Q: What is the target, and where is the site?

A: It is a pentapeptide repeat-containing protein from Acinetobacter, possibly one domain of it. The modelled site spans loops, strands and helices.

Q: The target sequence is: MTQKFEIKNRFTEEVLFTCDVPEGMESGMIARHAAEAAIAAGANLRDANLRDANLRDANLRDANLRDANLYGASLYGASLRDAKAAPLVVYGLRWDVIISGLGKMRIGCQEHAVADWKSFDDARITRMDSEALEFWNQHKSMLLNMCDSYVHPAEETGNDSE

The starting design, an 84-residue minibinder, is: MKFTKEEKKEIRKKFENAKPEEGLKYIEEIRKGRFEKLDRESLFFMDDLVPFVRRKFEEEGKLTPENAEKLNELKEELGKLINR

Folding the sequences together gives this model.
Amino acid sequence: MTQKFEIKNRFTEEVLFTCDVPEGMESGMIARHAAEAAIAAGANLRDANLRDANLRDANLRDANLRDANLYGASLYGASLRDAKAAPLVVYGLRWDVIISGLGKMRIGCQEHAVADWKSFDDARITRMDSEALEFWNQHKSMLLNMCDSYVHPAEETGNDSE
Amino acid sequence: MKFTKEEKKEIRKKFENAKPEEGLKYIEEIRKGRFEKLDRESLFFMDDLVPFVRRKFEEEGKLTPENAEKLNELKEELGKLINR
Repeated sequence: MTQKFEIKNRFTEEVLFTCDVPEGMESGMIARHAAEAAIAAGANLRDANLRDANLRDANLRDANLRDANLYGASLYGASLRDAKAAPLVVYGLRWDVIISGLGKMRIGCQEHAVADWKSFDDARITRMDSEALEFWNQHKSMLLNMCDSYVHPAEETGNDSE
Repeated sequence: MKFTKEEKKEIRKKFENAKPEEGLKYIEEIRKGRFEKLDRESLFFMDDLVPFVRRKFEEEGKLTPENAEKLNELKEELGKLINR
């Protein structure tokens, strides 16, 4: 009996896609396999829970990744060509940063609206982590400029949401 | 402490049917019952409920500075607990 893996909606846990896990596959590679299979099958990964996913070198072309949870995910070498509404992920800083393009930014474990990030004073930032204020003072101008530039258009369906 | 699959399903159903102000109060009630005792997976489950409630406030035109601040405080606490 083959083991199955499910990609789920991050908010509702509804199953978005199911695939078989190849025998002997390293557990860290299962999410990449599932994501590529979902894309090849034409599945919509809007709101997908891809937390901690190893998506290194993944083929994510044409994927709809609107508001997917990519906290802890690795996208090094992944192809996002023509992906729709993909988050922008920044590596190389003390904490990974995920800019949704939908008015949210996650820094490490802290996810807030961009407007709120702009309004937070030093005391609020300091409460998040003992090293947070130094990080914020070093990087906030760059990160907020990225948030202002990386914005996805509103969905155009007009009649209902999808 | 870990939410069971049945508990998660019951919680999701309650939030799907709730007005946003009811959803916020329910998150705060769960918080009083002890966020700090939840396991990492259950903390992430709660972490995603907060944006769900915020979205409902926004869609109904009811997001105020007061309830936005409550939602921000919940996200801050959850983020700290996930990172512990």

How are mutations to the binder judged?

A: Every structure and binding outcome here is a computed prediction, not an experimental measurement.

Q: What does N83→K do in helix 4?

A: N83 has no reliable contacts, since the starting design has no clear placement on the target. Predicted affinity rises, and the mutation is kept. K83 lies against target C109 and forms a salt bridge with D129, so its length and charge probably help anchor the helix.

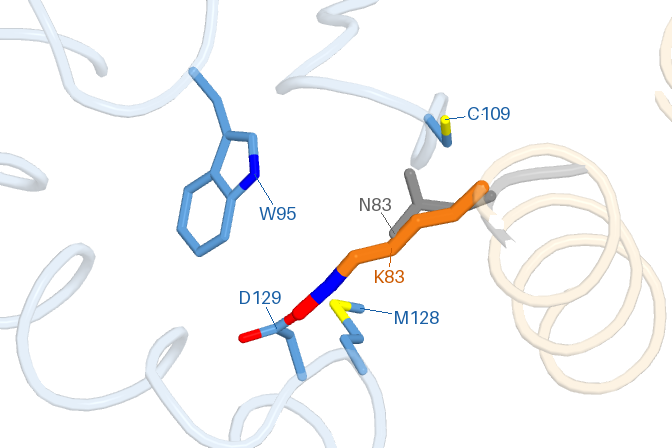
N83→K near target W95, C109, M128 and D129, with the old side chain gray, the new one orange and target residues blue. Throughout, dashed lines are the polar contacts of just the one model drawn; the description keeps to bonds found in a majority of the models.

Q: What about D48→Q in helix 3?

A: D48 forms a salt bridge with target R10 and rests on F11, close to the similarly charged E111. The variant is predicted to bind far worse than the best design so far, and cannot be placed reliably. Neutral glutamine gives up the salt bridge, which may explain why.

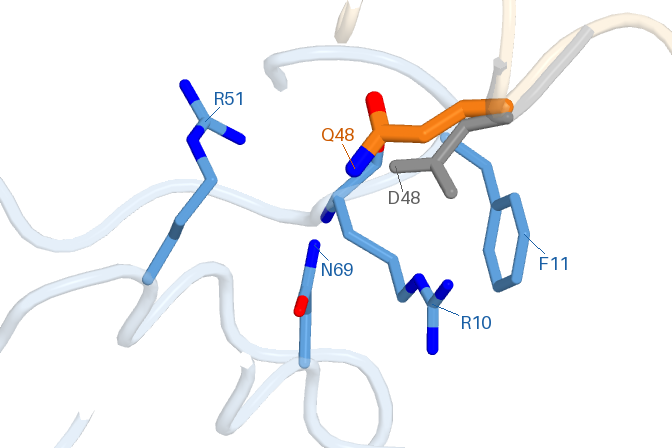
D48→Q laid onto the earlier pose, near target R10, F11, R51 and N69.

Q: And D48→Q together with E76→I?

A: Besides D48's link to target R10, this alters E76 in helix 4, which pairs with target R124 and R127 and hydrogen-bonds through its backbone to Q110. Predicted affinity falls sharply, leaving no dependable pose. D48→Q does that alone, so this step says little about isoleucine.

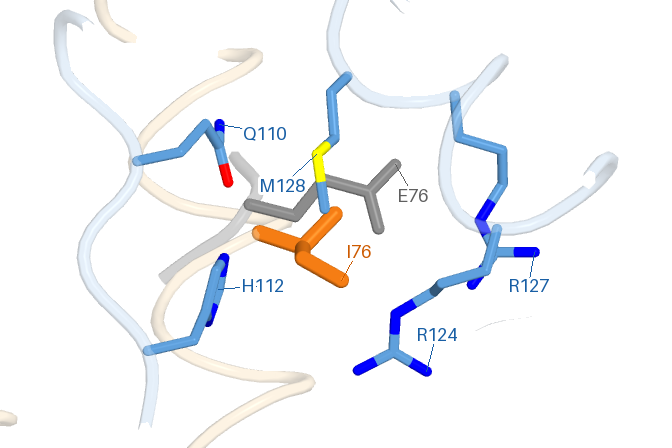
E76→I near target Q110, R124, R127 and M128.

Q: How does K75→T fare?

A: K75, in helix 4, forms a salt bridge with target E111 but sits near the positive R106. The mutation is predicted to weaken binding greatly, and the placement becomes uncertain. At this stage, the design may depend on that contact with E111.

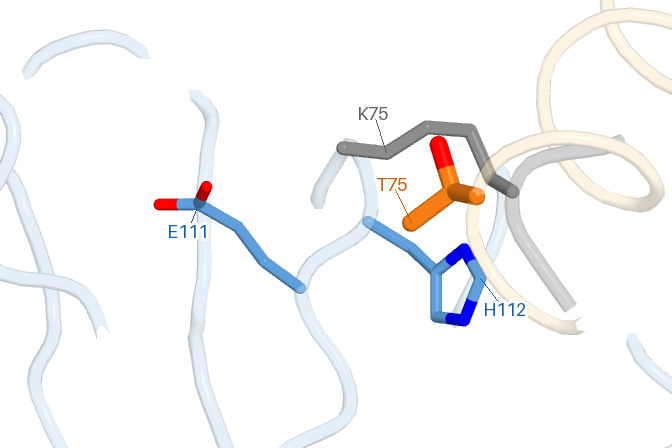
K75→T beside target E111 and H112.

Q: What happens with F45→L and D48→N?

A: F45, in helix 3, has no consistent partner, while D48 holds target R10 and F11. This is a much poorer predicted binder, with no settled pose. Asparagine keeps aspartate's size without its charge, which again suggests the charge matters, though F45→L could contribute.

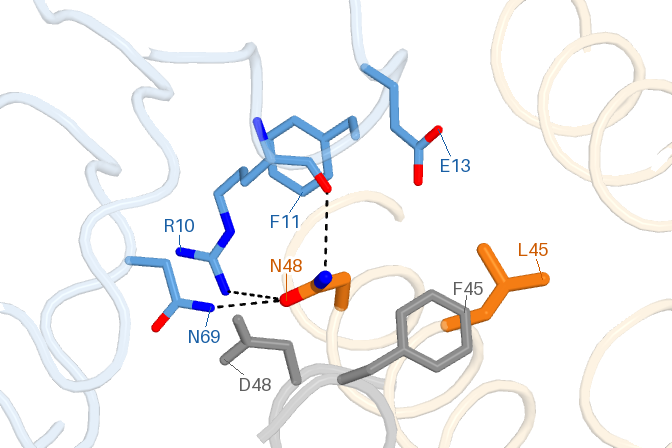
F45→L and D48→N near target R10, F11, E13 and N69.

Q: And P51→I with K75→T?

A: P51, in helix 3, only grazes target E111, the salt-bridge partner of binder K75. The pair is predicted to bind more tightly, and both are carried forward. I51 packs against target F11 and E111, T75 meets target H112, and binder R55 gains a salt bridge to target D47, though near the positive R46. Since K75→T alone does badly, I51 makes the difference, plausibly by adding nonpolar contact that makes the lysine's bridge dispensable.

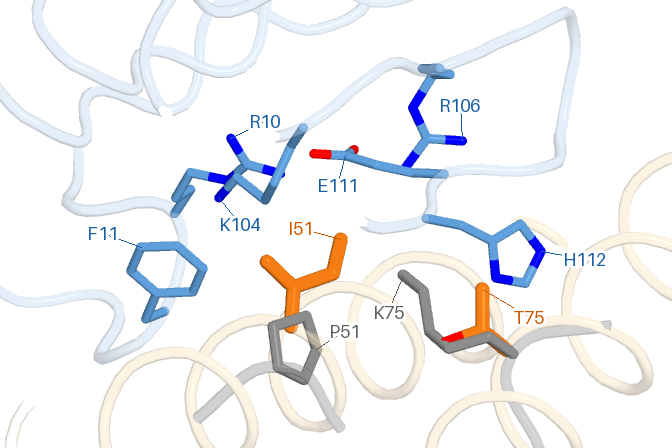
P51→I and K75→T near target F11, R106, E111 and H112.

Q: What do D48→Q and E76→I do in this background?

A: D48 now also hydrogen-bonds to target N69, and E76 still pairs with target R124 and R127. The variant is predicted to bind far more weakly, with no trustworthy placement. Losing D48 could again account for it.

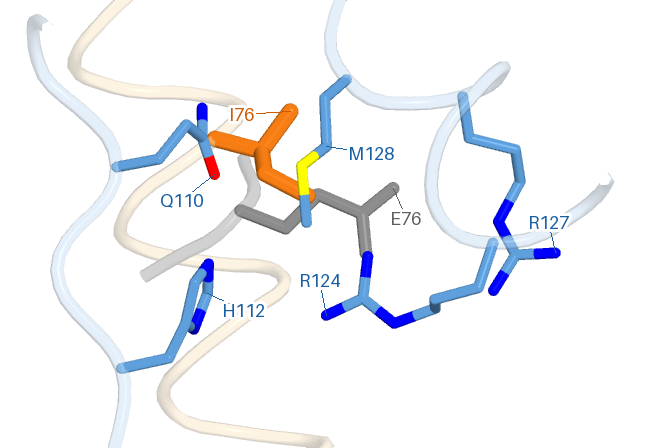
E76→I among target Q110, H112, R124, R127 and M128.

Q: Suppose D48→Q comes with R31→K?

A: R31, in helix 2, makes no lasting target contact, whereas D48 touches target R10, F11 and N69. Predicted affinity falls steeply and the pose is unresolved. A conservative swap outside the interface apparently cannot compensate.

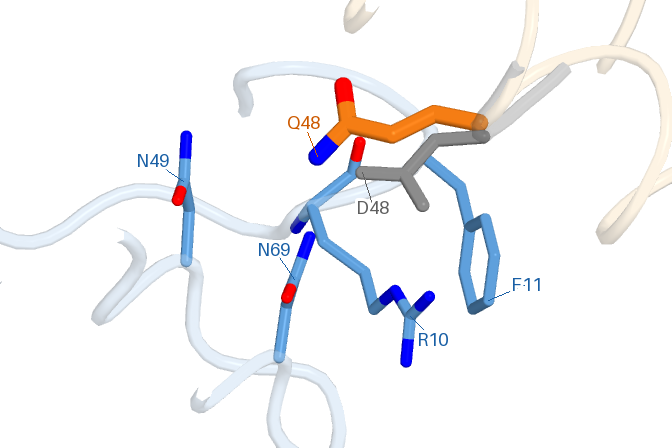
D48→Q overlaid on the earlier pose, near target R10, F11, N49 and N69.

Q: And D48→Q by itself on the best design so far?

A: D48 has those same partners. The result is a far poorer predicted binder with no clear pose, so the added packing from I51 does not seem to replace the aspartate.

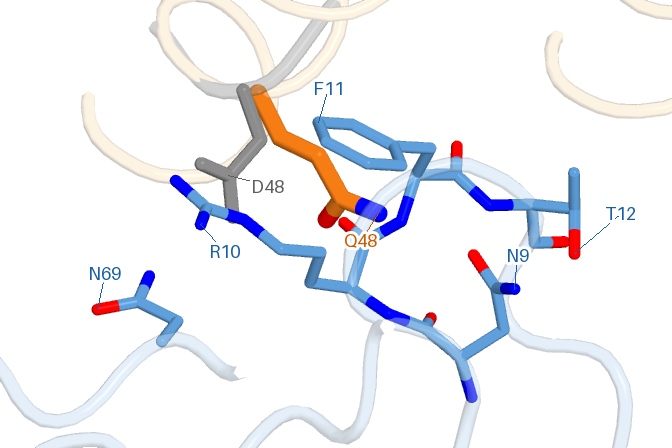
D48→Q placed on the earlier pose, beside target R10, F11, T12 and N69.

Q: What about F52→Y with G79→R?

A: F52, in helix 3, rests on target F11, and G79, in helix 4, brushes target C109 and Q110. Together the mutations are predicted to weaken binding severely, and no reliable contacts emerge. Arginine may not fit, or tyrosine's hydroxyl may disturb the aromatic packing; this step cannot separate the two.

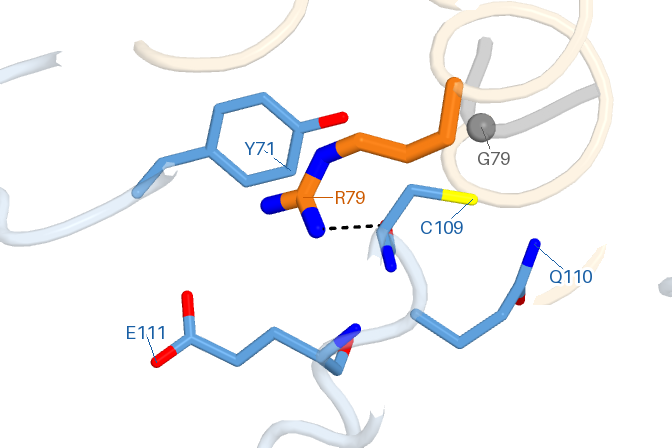
G79→R near target Y71, C109, Q110 and E111.

Q: What does G79→M do alone?

A: It replaces the glycine that lightly touches target C109 and Q110. The variant is predicted to bind much worse and loses its defined placement. The helix probably approaches too closely here for a long side chain.

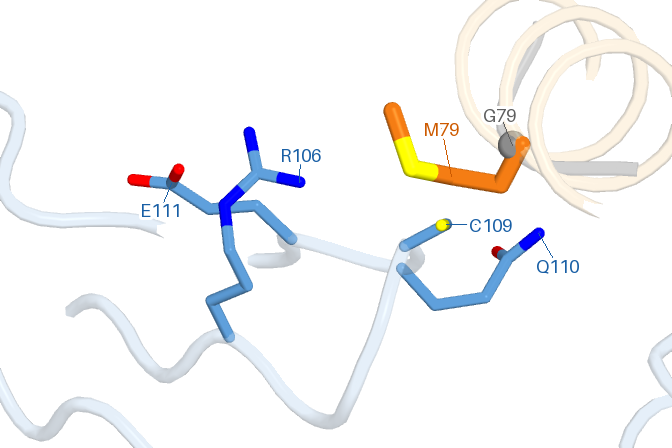
G79→M laid onto the earlier pose, near target R106, C109, Q110 and E111.

Q: How about R12→L and F44→H?

A: R12, in helix 1, forms a salt bridge with target E13 and a hydrogen bond to the T12 backbone. F44, in helix 3, lies against target R51 and Y71. This is a better predicted binder, so both mutations stay. L12 and H44 keep the same packing partners, R12's polar bonds go, and binder R40 gains a hydrogen bond to target Y71. The contacts do not clearly explain the gain, and neither mutation can take sole credit.

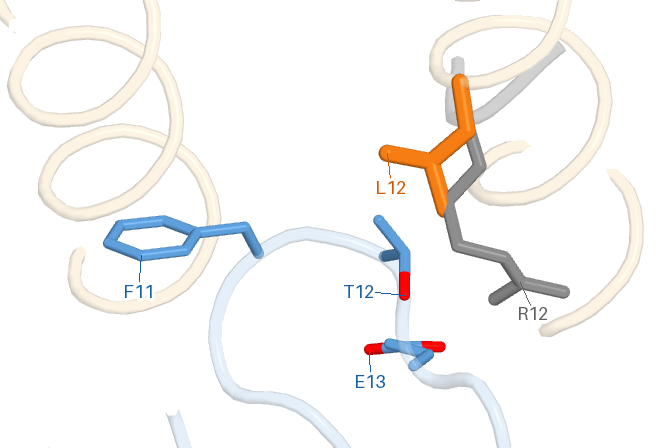
R12→L beside target F11, T12 and E13.

Q: And F45→N with G79→Y?

A: F45 now leans on target E13, while G79 still skims target C109 and Q110. Predicted affinity falls a long way. N45 has no stable partner, Y79 touches target C109, and the losses include the salt bridge from binder D47 to target R106. Bulk at position 79 may shift the binder, though losing F45 could also matter.

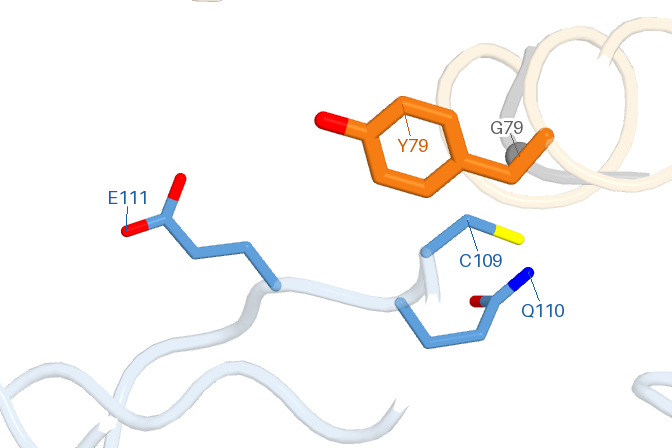
G79→Y near target C109, Q110 and E111.

Q: What does D48→Q do with L12 and H44 present?

A: D48 still engages target R10, F11 and N69. Once more the variant is predicted to bind much more weakly and has no dependable pose, consistent with a need for the negative charge.

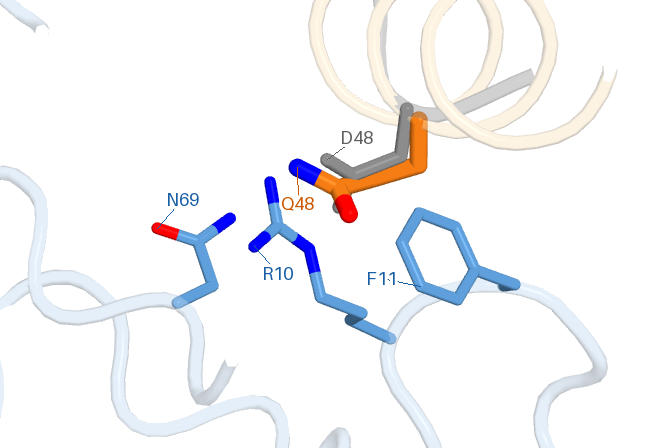
D48→Q superimposed on the earlier pose, near target R10, F11 and N69.

Q: And E76→I alone?

A: E76 has its salt bridges to target R124 and R127 and its backbone bond to Q110. Predicted affinity rises, and the mutation is kept. I76 retains the backbone bond and packs against target R124 and M128, while binder E73 takes over both salt bridges. The design thus seems to gain nonpolar contact without losing charge pairing, a benefit that D48→Q may have masked earlier.

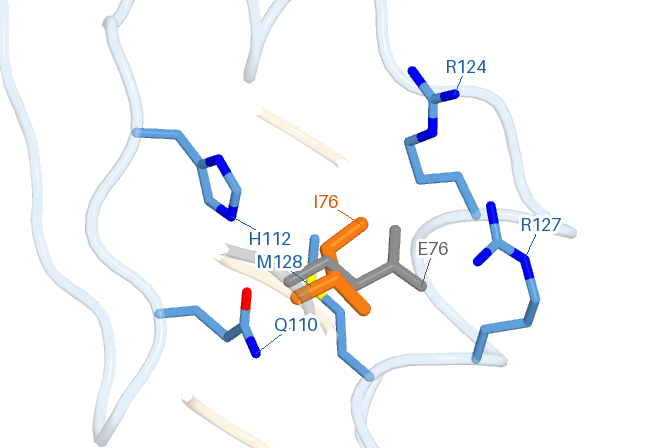
E76→I beside target Q110, R124, R127 and M128.

Q: What about restoring the lysine with T75→K?

A: T75 sits against target H112. The reversal is predicted to bind worse, so threonine stays. K75 keeps that contact and hydrogen-bonds to the backbone of target E111, but does not regain its salt bridge. Repulsion from nearby target R106 may now go uncompensated, and binder F45 also loses contact with target E13.

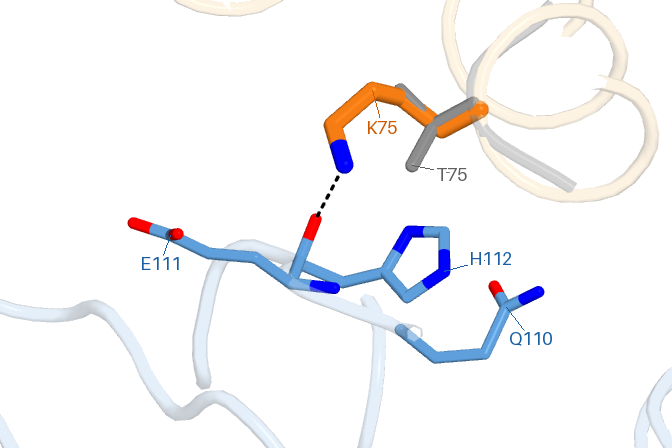
T75→K near target Q110, E111 and H112.

Q: Which design is best overall?

A: The one carrying R12→L, F44→H, P51→I, K75→T, E76→I and N83→K. It is predicted to bind far better than the start, with a confidently modelled interface. Its sequence is: MKFTKEEKKEILKKFENAKPEEGLKYIEEIRKGRFEKLDRESLHFMDDLVIFVRRKFEEEGKLTPENAEKLNELTIELGKLIKR

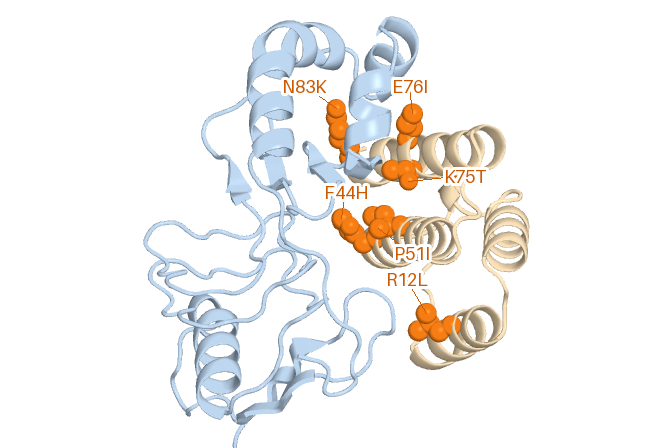
The final complex, with the target pale blue, the binder pale orange and side chains that differ from the start as orange spheres.

Q: So what does this target want from a binder?

A: The predictions favor an interface carried by binder helices 3 and 4. On helix 3, they favor aspartate at 48 facing target R10 and N69, with nonpolar I51 and F52 against target F11. On helix 4, they favor lysine at 83 for target D129, glycine at 79, and isoleucine at 76 against target M128, with binder E73 pairing with the nearby arginines. Threonine at 75 is favored only with I51 present, and L12 and H44 are supported only as a pair. The changes to avoid, by these predictions, are a neutral amide at 48, a bulky side chain at 79, and a return to lysine at 75 once the surrounding packing is in place.